# Tuning a nanobody against a DUF5666 domain-containing protein

The target is a DUF5666 domain-containing protein from Pseudomonadota.

Target sequence: MAASLAVLMAAPAGAHHSAAQFDFSTPVTLTGKVKRIRMANPHMRLVLEITDDKRGTRDVEFEGHSLNNFYRSGWRPDMIKVGDRIELRVAPRRDGEDGGYVTGVKTADGQEFGTGTTQRDAESGR

Starting nanobody, numbered sequentially along the chain: QVQLQESGGGLVQPGGSLRLSCAASGSISSIDSMGWYRQTPGNQRELVATIESFSSTNYADSLKGRFTISRENAENTVYLQMNSLKPEDTAIYYCKYTLNYLRGGEYDYWGQGTQVTVSS

Backbone model:
Amino acid sequence: MAASLAVLMAAPAGAHHSAAQFDFSTPVTLTGKVKRIRMANPHMRLVLEITDDKRGTRDVEFEGHSLNNFYRSGWRPDMIKVGDRIELRVAPRRDGEDGGYVTGVKTADGQEFGTGTTQRDAESGR
Amino acid sequence: QVQLQESGGGLVQPGGSLRLSCAASGSISSIDSMGWYRQTPGNQRELVATIESFSSTNYADSLKGRFTISRENAENTVYLQMNSLKPEDTAIYYCKYTLNYLRGGEYDYWGQGTQVTVSS
Repeated sequence: MAASLAVLMAAPAGAHHSAAQFDFSTPVTLTGKVKRIRMANPHMRLVLEITDDKRGTRDVEFEGHSLNNFYRSGWRPDMIKVGDRIELRVAPRRDGEDGGYVTGVKTADGQEFGTGTTQRDAESGR
Repeated sequence: QVQLQESGGGLVQPGGSLRLSCAASGSISSIDSMGWYRQTPGNQRELVATIESFSSTNYADSLKGRFTISRENAENTVYLQMNSLKPEDTAIYYCKYTLNYLRGGEYDYWGQGTQVTVSS
């Protein structure tokens, strides 16, 4: 249970301060090409190049749970590399802007991980 | 703009099988769900099956066990395998994709339909 929405909004990147800015109740699935990826604790970062018929090509940055959490969910080094086309499940930003919090990843060869990530998990950093 | 095209319909005898496919044209970055609906004259479209990313599927209760929805990996194509077909399965079958563009919003897209006729 997310008992509090004590959101710290002062940081330039905001996302590392609170998971409350993401709507885990309405996940979105996206495909794109990995432009950058940083697997780290307490949060991973991922930039996808996304192309579609309405908005063209743009880069979108996503935040995700820790490296340790991804490892426990089945992620291993080299499963996601720059240039890979992946499918991403995200909790979108509540303000409607691009971005989101990663709740699942599916690689081109069908490997899936991170699918159990919840708002509680995102808030805990674990 | 995204356009959907169904294929695989046709005339089949009771007990037979058909496989429908639905392909999307255009660049697609986000598919929340893909599904199949069917419609007979004078009636509303009814759900047959839906599939979401990460393998969630839903079927109309009366069709479980006879119909299977699937998608190809890395493809924007959805399939409906229809087995043990009955005359009451005769309908126009439509595919539907729900796409989400984040800031661009969420949209439903429908195909033009493919006729399935089951008759002795």

All structures and binding effects here are computed predictions, so experiments might show something different.

## CDR1 and CDR3

The first trial changes the binder's serine 27 to tyrosine. Ser27 rests against target Thr51 and Asp52 and shares a backbone hydrogen bond with Asp53. The variant is predicted to bind about the same, so the parent sequence, our best design so far, stays unchanged. Tyr27 keeps only the Thr51 contact, suggesting that the others are dispensable.

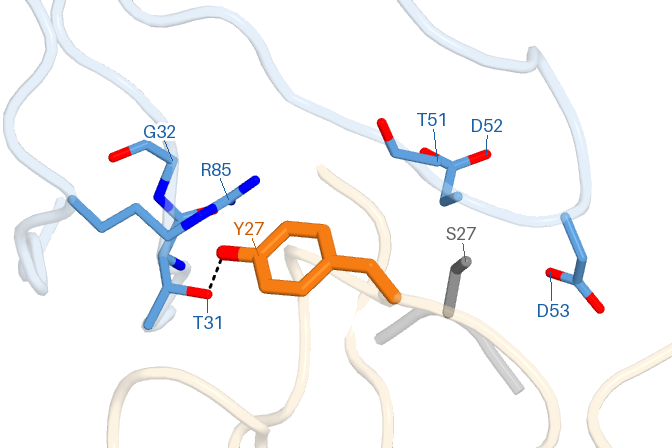
Serine 27 to tyrosine near target Thr51, Asp52 and Asp53, with the old side chain gray, the new one orange and target residues blue. These views use one predicted model apiece and draw its polar contacts as dashes; the description keeps to bonds found in a majority of the models.

Next come serine 29 to threonine, asparagine 100 to aspartate and tyrosine 101 to proline, together. Ser29 hydrogen-bonds to target Thr31 and Asp52, Asn100 touches target Val28, and Tyr101 lies along target Asp52 to Arg55. When these mutations enter the parent sequence, predicted binding declines. No reliable pose emerges, and no single mutation can be blamed.

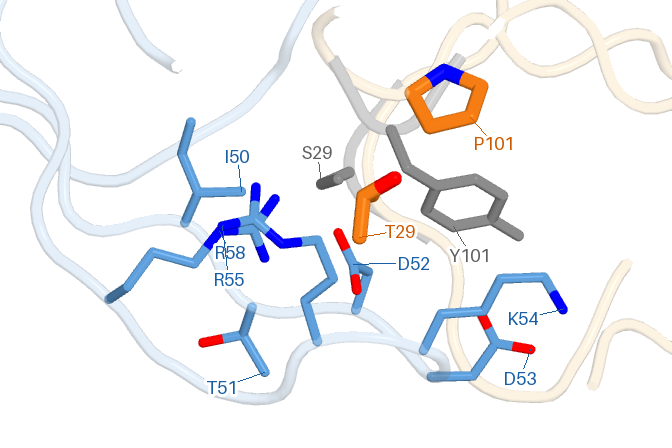
Serine 29 to threonine and tyrosine 101 to proline, overlaid on the parent's pose beside target Ile50 to Arg55.

Glycine 104 to phenylalanine enlarges a residue that only grazes target Arg55. One would expect this variant to bind about as tightly as the parent sequence, which stays. The ring leans on Arg55, but binder Ser29 and Ser30 lose contacts, perhaps cancelling the benefit.

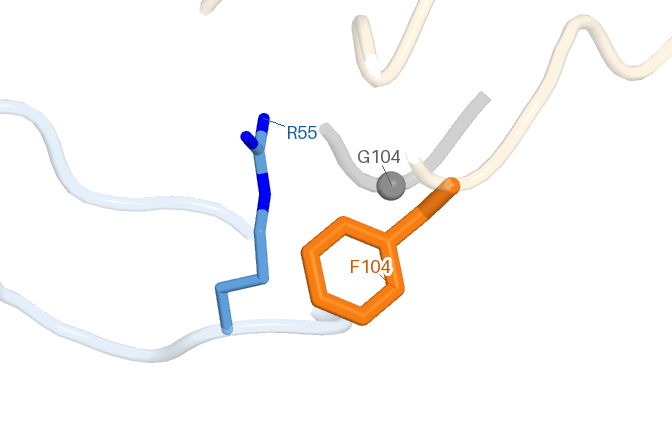
Glycine 104 to phenylalanine beside target Arg55.

Asparagine 100 to histidine alters a contact with target Val28. Predicted engagement improves, and the mutation is carried forward. His100 still touches Val28, while binder Ser29 trades target Asp52 for a hydrogen bond to Thr51's backbone. Binder Ser53 and Leu102 also reach target Lys106 and Phe62, respectively, so the gain may reflect a broader resettling.

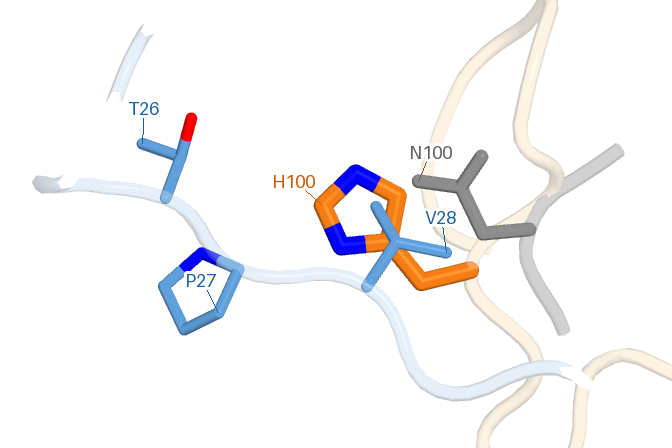
Asparagine 100 to histidine near target Thr26, Pro27 and Val28.

## CDR2 and the target's strands

Phenylalanine 54 to aspartate replaces a ring nestled among target residues including Glu87, Arg89, Val105 and Lys106. I read the prediction as a large loss for binding. The variant has no dependable pose, plausibly because a small, charged group cannot replace the ring's broad nonpolar surface.

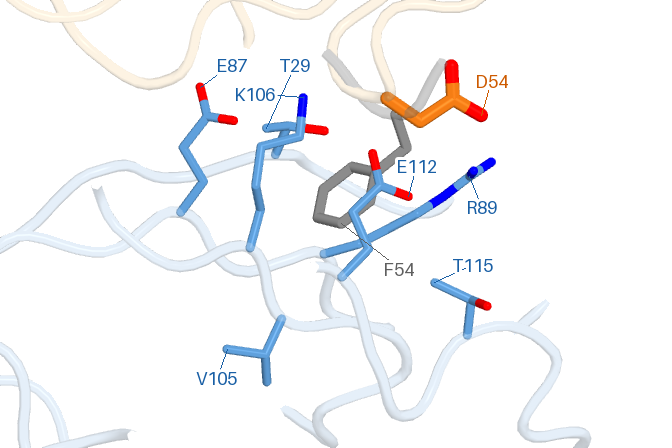
Phenylalanine 54 to aspartate, overlaid on the parent's pose among target Glu87, Arg89, Val105 and Lys106.

Next door, serine 55 to aspartate changes a hydrogen-bond partner of target Glu112. Introducing it raises predicted affinity, and it joins the parent sequence. Asp55 forms a salt bridge with target Lys106, a pairing of opposite charges that probably explains the gain, although CDR1 contacts also shift.

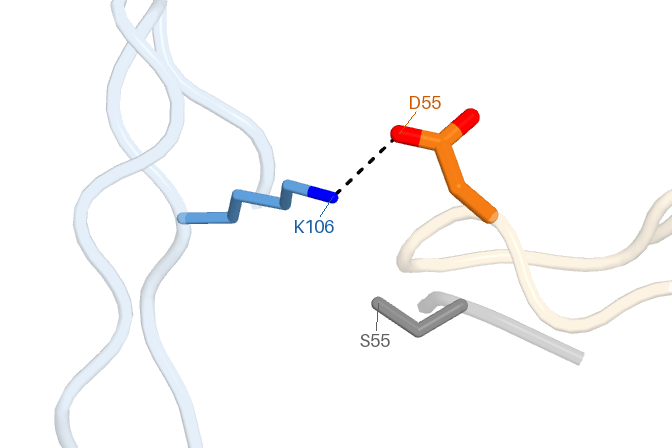
Serine 55 to aspartate beside target Lys106, with the earlier binder overlaid on the variant's pose.

## Around target Asp53, Glu87 and Thr29

Tyrosine 101 to proline now appears alone. Tyr101 lies against target Asp52 and Lys54 and hydrogen-bonds to Asp53. The modelled result is about the same binding, so the parent sequence keeps tyrosine. Proline makes little contact, but binder Ile28 and Tyr107 pick up target Asp53 and binder Arg103 bonds to target Arg55, which may compensate.

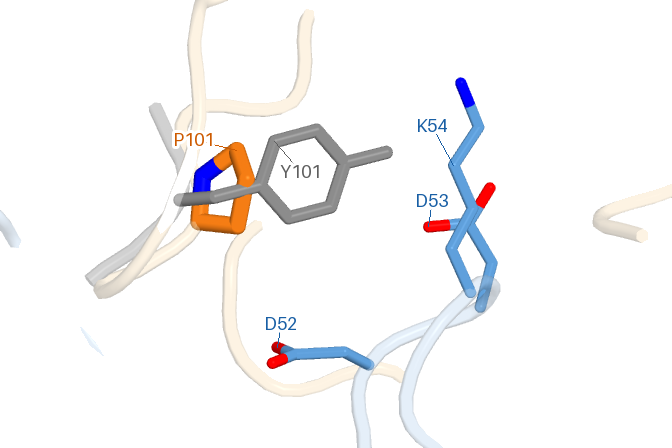
Tyrosine 101 to proline near target Asp52, Asp53 and Lys54.

Phenylalanine 54 to tyrosine adds a hydroxyl to the ring lying against target Glu87, Arg89, Gly104 to Lys106 and Glu112. With this mutation, predicted binding falls steeply, and no convincing pose remains. The site may lack room for the hydroxyl or, as with aspartate, disfavor a polar group.

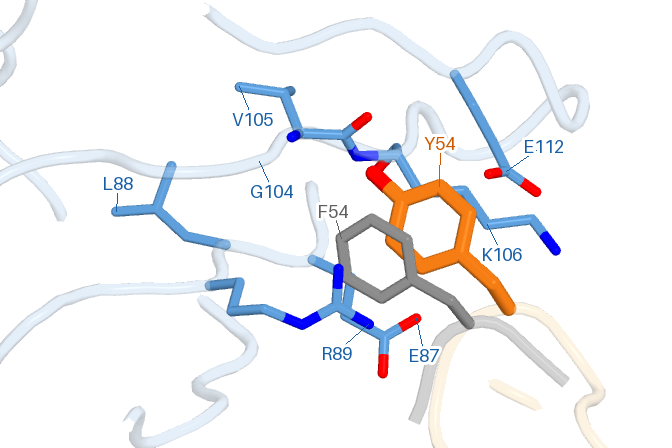
Phenylalanine 54 to tyrosine, overlaid on the parent's pose among target Glu87, Arg89, Lys106 and Glu112.

In CDR1, isoleucine 31 to tyrosine replaces a residue that just brushes target Thr29. One would expect this variant to bind far more weakly than the parent sequence. It cannot be placed reliably. So faint a contact does not explain the drop, though the larger ring may crowd the loop.

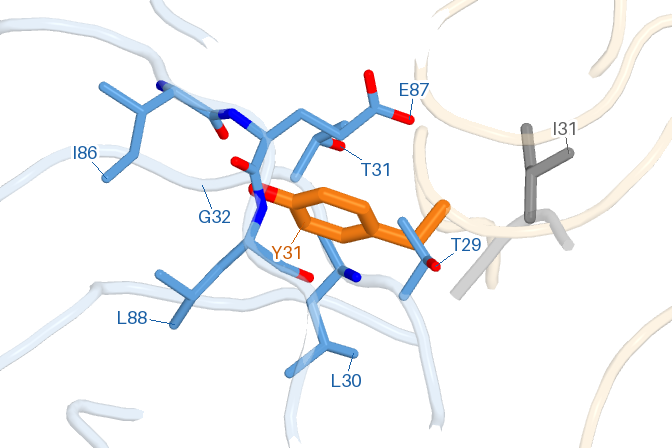
Isoleucine 31 to tyrosine, overlaid on the parent's pose near target Thr29, Thr31 and Glu87.

Tyrosine 101 to threonine again removes the ring beside target Asp52, Asp53 and Lys54. Computed engagement is greatly reduced, and the pose is uncertain. Since proline is tolerated, losing the ring cannot be the whole story; threonine may favor a different loop shape.

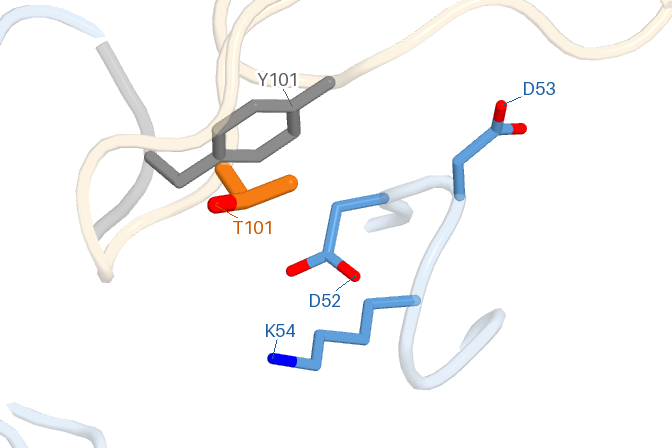
Tyrosine 101 to threonine near target Asp52, Asp53 and Lys54.

Serine 53 to arginine swaps out a small CDR2 residue that touches and hydrogen-bonds to target Thr29. The prediction amounts to a major loss for binding, with no trustworthy pose. A long, positive side chain may fit poorly here, especially near target Arg89.

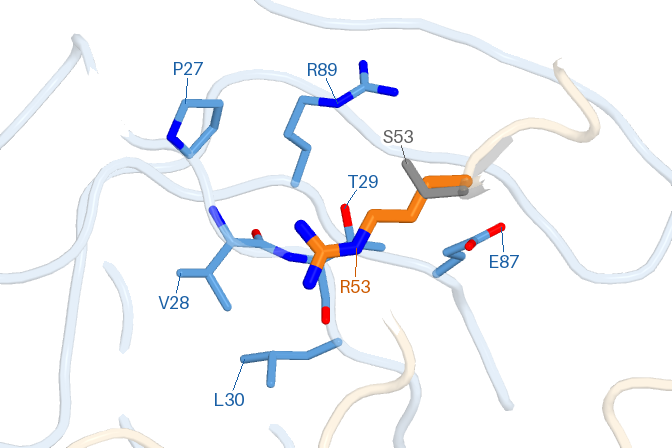
Serine 53 to arginine, overlaid on the parent's pose near target Thr29, Glu87 and Arg89.

Aspartate 32 to asparagine neutralizes a CDR1 residue with no lasting target contact. Introducing it raises predicted affinity, and the parent sequence adopts it. Asn32 touches target Thr29 and hydrogen-bonds to its backbone, while binder Phe54 gains a backbone hydrogen bond to target Lys106. The likely advantage is that an amide can donate a hydrogen bond, which a carboxylate cannot.

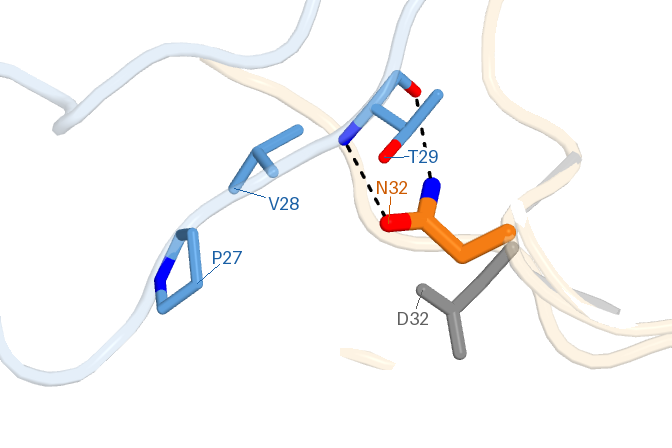
Aspartate 32 to asparagine near target Pro27, Val28 and Thr29.

## CDR3 near target Phe62 and Lys54

Leucine 102 to glycine removes a side chain resting on target Leu30 and Phe62. The variant is predicted to bind much worse and finds no clear pose. Glycine probably gives up nonpolar packing and may also loosen the loop.

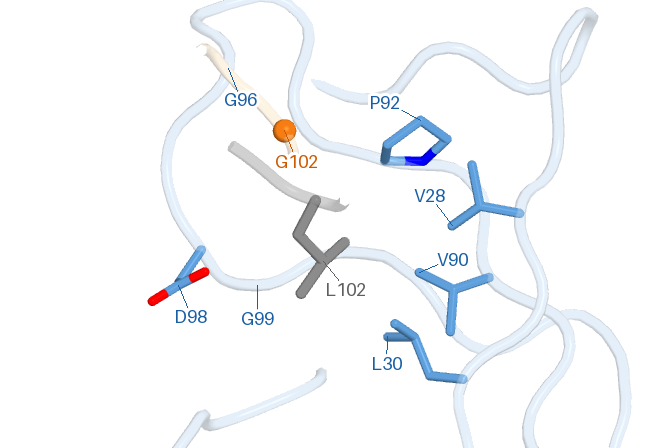
Leucine 102 to glycine near target Val28, Leu30 and Gly99.

Another trial combines leucine 102 to tryptophan, tyrosine 107 to isoleucine and tyrosine 109 to leucine. Leu102 touches target Leu30 and Phe62, Tyr107 leans on target Lys54, and Tyr109 skims target Asp53 and Lys54. When all three go in, predicted binding improves, and they are kept. Trp102 spreads across target Val28, Ile50, Phe62, Asp98 and Gly99, while binder Ile107 and Leu109 make no persistent contact. Broader packing may help, but the trial cannot separate the mutations' contributions.

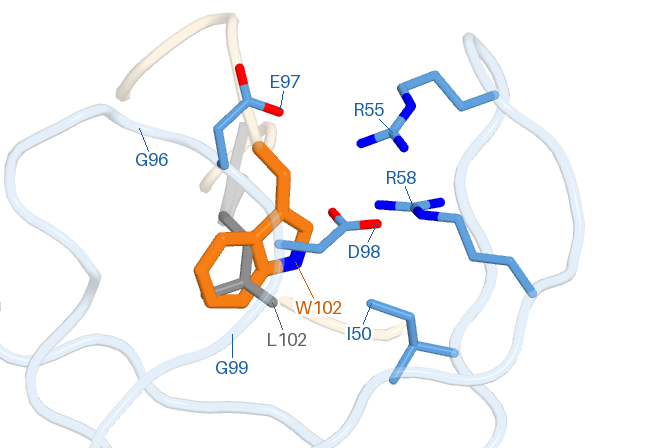
Leucine 102 to tryptophan near target Ile50, Asp98 and Gly99.

Tyrosine 101 to isoleucine replaces the ring that still lines target Asp52 to Lys54 and hydrogen-bonds to Asp53. One would expect far weaker binding than with the parent sequence. Ile101 holds no steady contact, and binder Trp102 loses target Val28 and Phe62. Like threonine, isoleucine branches next to the backbone, which may distort the loop in a way proline does not.

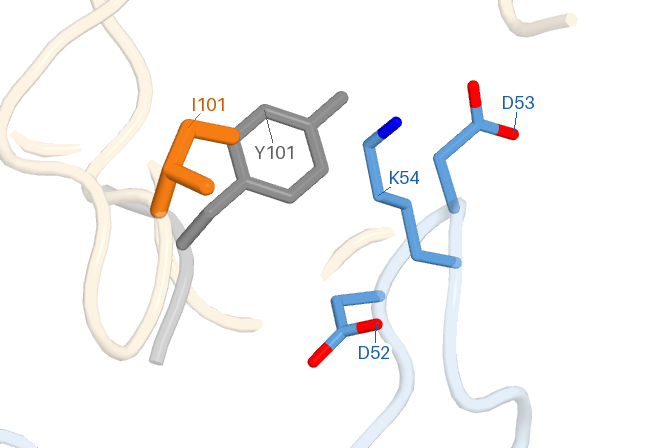
Tyrosine 101 to isoleucine near target Asp52, Asp53 and Lys54.

Tryptophan 102 to glutamine exchanges the ring spanning target Val28, Ile50 and Phe62 for a polar amide. Predicted engagement is sharply reduced. Gln102 only brushes target Arg55, Arg58 and Gly96 to Asp98, and binder Ile31 loses its backbone bond with target Thr29. Together with the glycine result, this suggests that the position needs hydrophobic bulk.

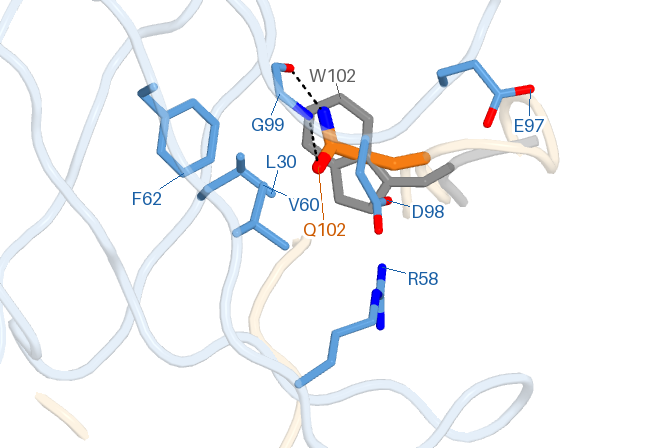
Tryptophan 102 to glutamine near target Leu30, Arg58, Phe62 and Asp98.

## The whole interface

The best design carries Asn32, Asp55, His100, Trp102, Ile107 and Leu109. It is predicted to bind far better than the starting nanobody, with a confidently modelled interface.

Final sequence: QVQLQESGGGLVQPGGSLRLSCAASGSISSINSMGWYRQTPGNQRELVATIESFDSTNYADSLKGRFTISRENAENTVYLQMNSLKPEDTAIYYCKYTLHYWRGGEIDLWGQGTQVTVSS

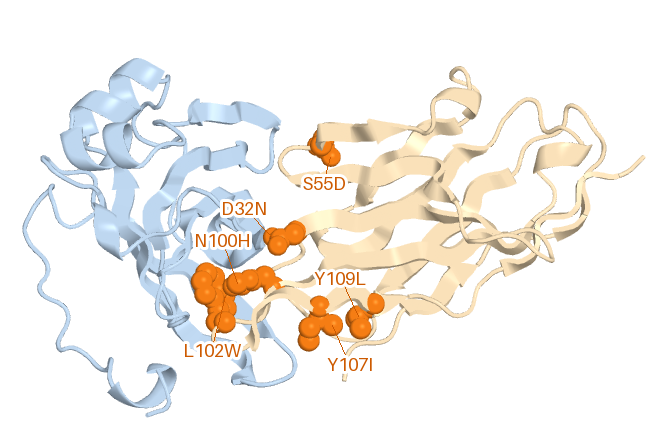
The final complex, with the target pale blue, the binder pale orange and side chains that differ from the start as orange spheres.

The predictions favor two hydrophobic anchors on the binder: phenylalanine at 54, against the target strands bearing Arg89 and Val105, and a large nonpolar residue at 102, near target Phe62. Around these, they favor aspartate at 55 to pair with target Lys106, asparagine at 32 to bond with target Thr29, and histidine at 100 against target Val28. Binder Ser29 and Ile31 add backbone hydrogen bonds to the target's strands.

They also favor keeping serine at binder position 53 and tyrosine at 101, where proline alone is tolerated. They argue against aspartate or even tyrosine at 54, glycine or glutamine at 102, threonine or isoleucine at 101, arginine at 53 and tyrosine at 31.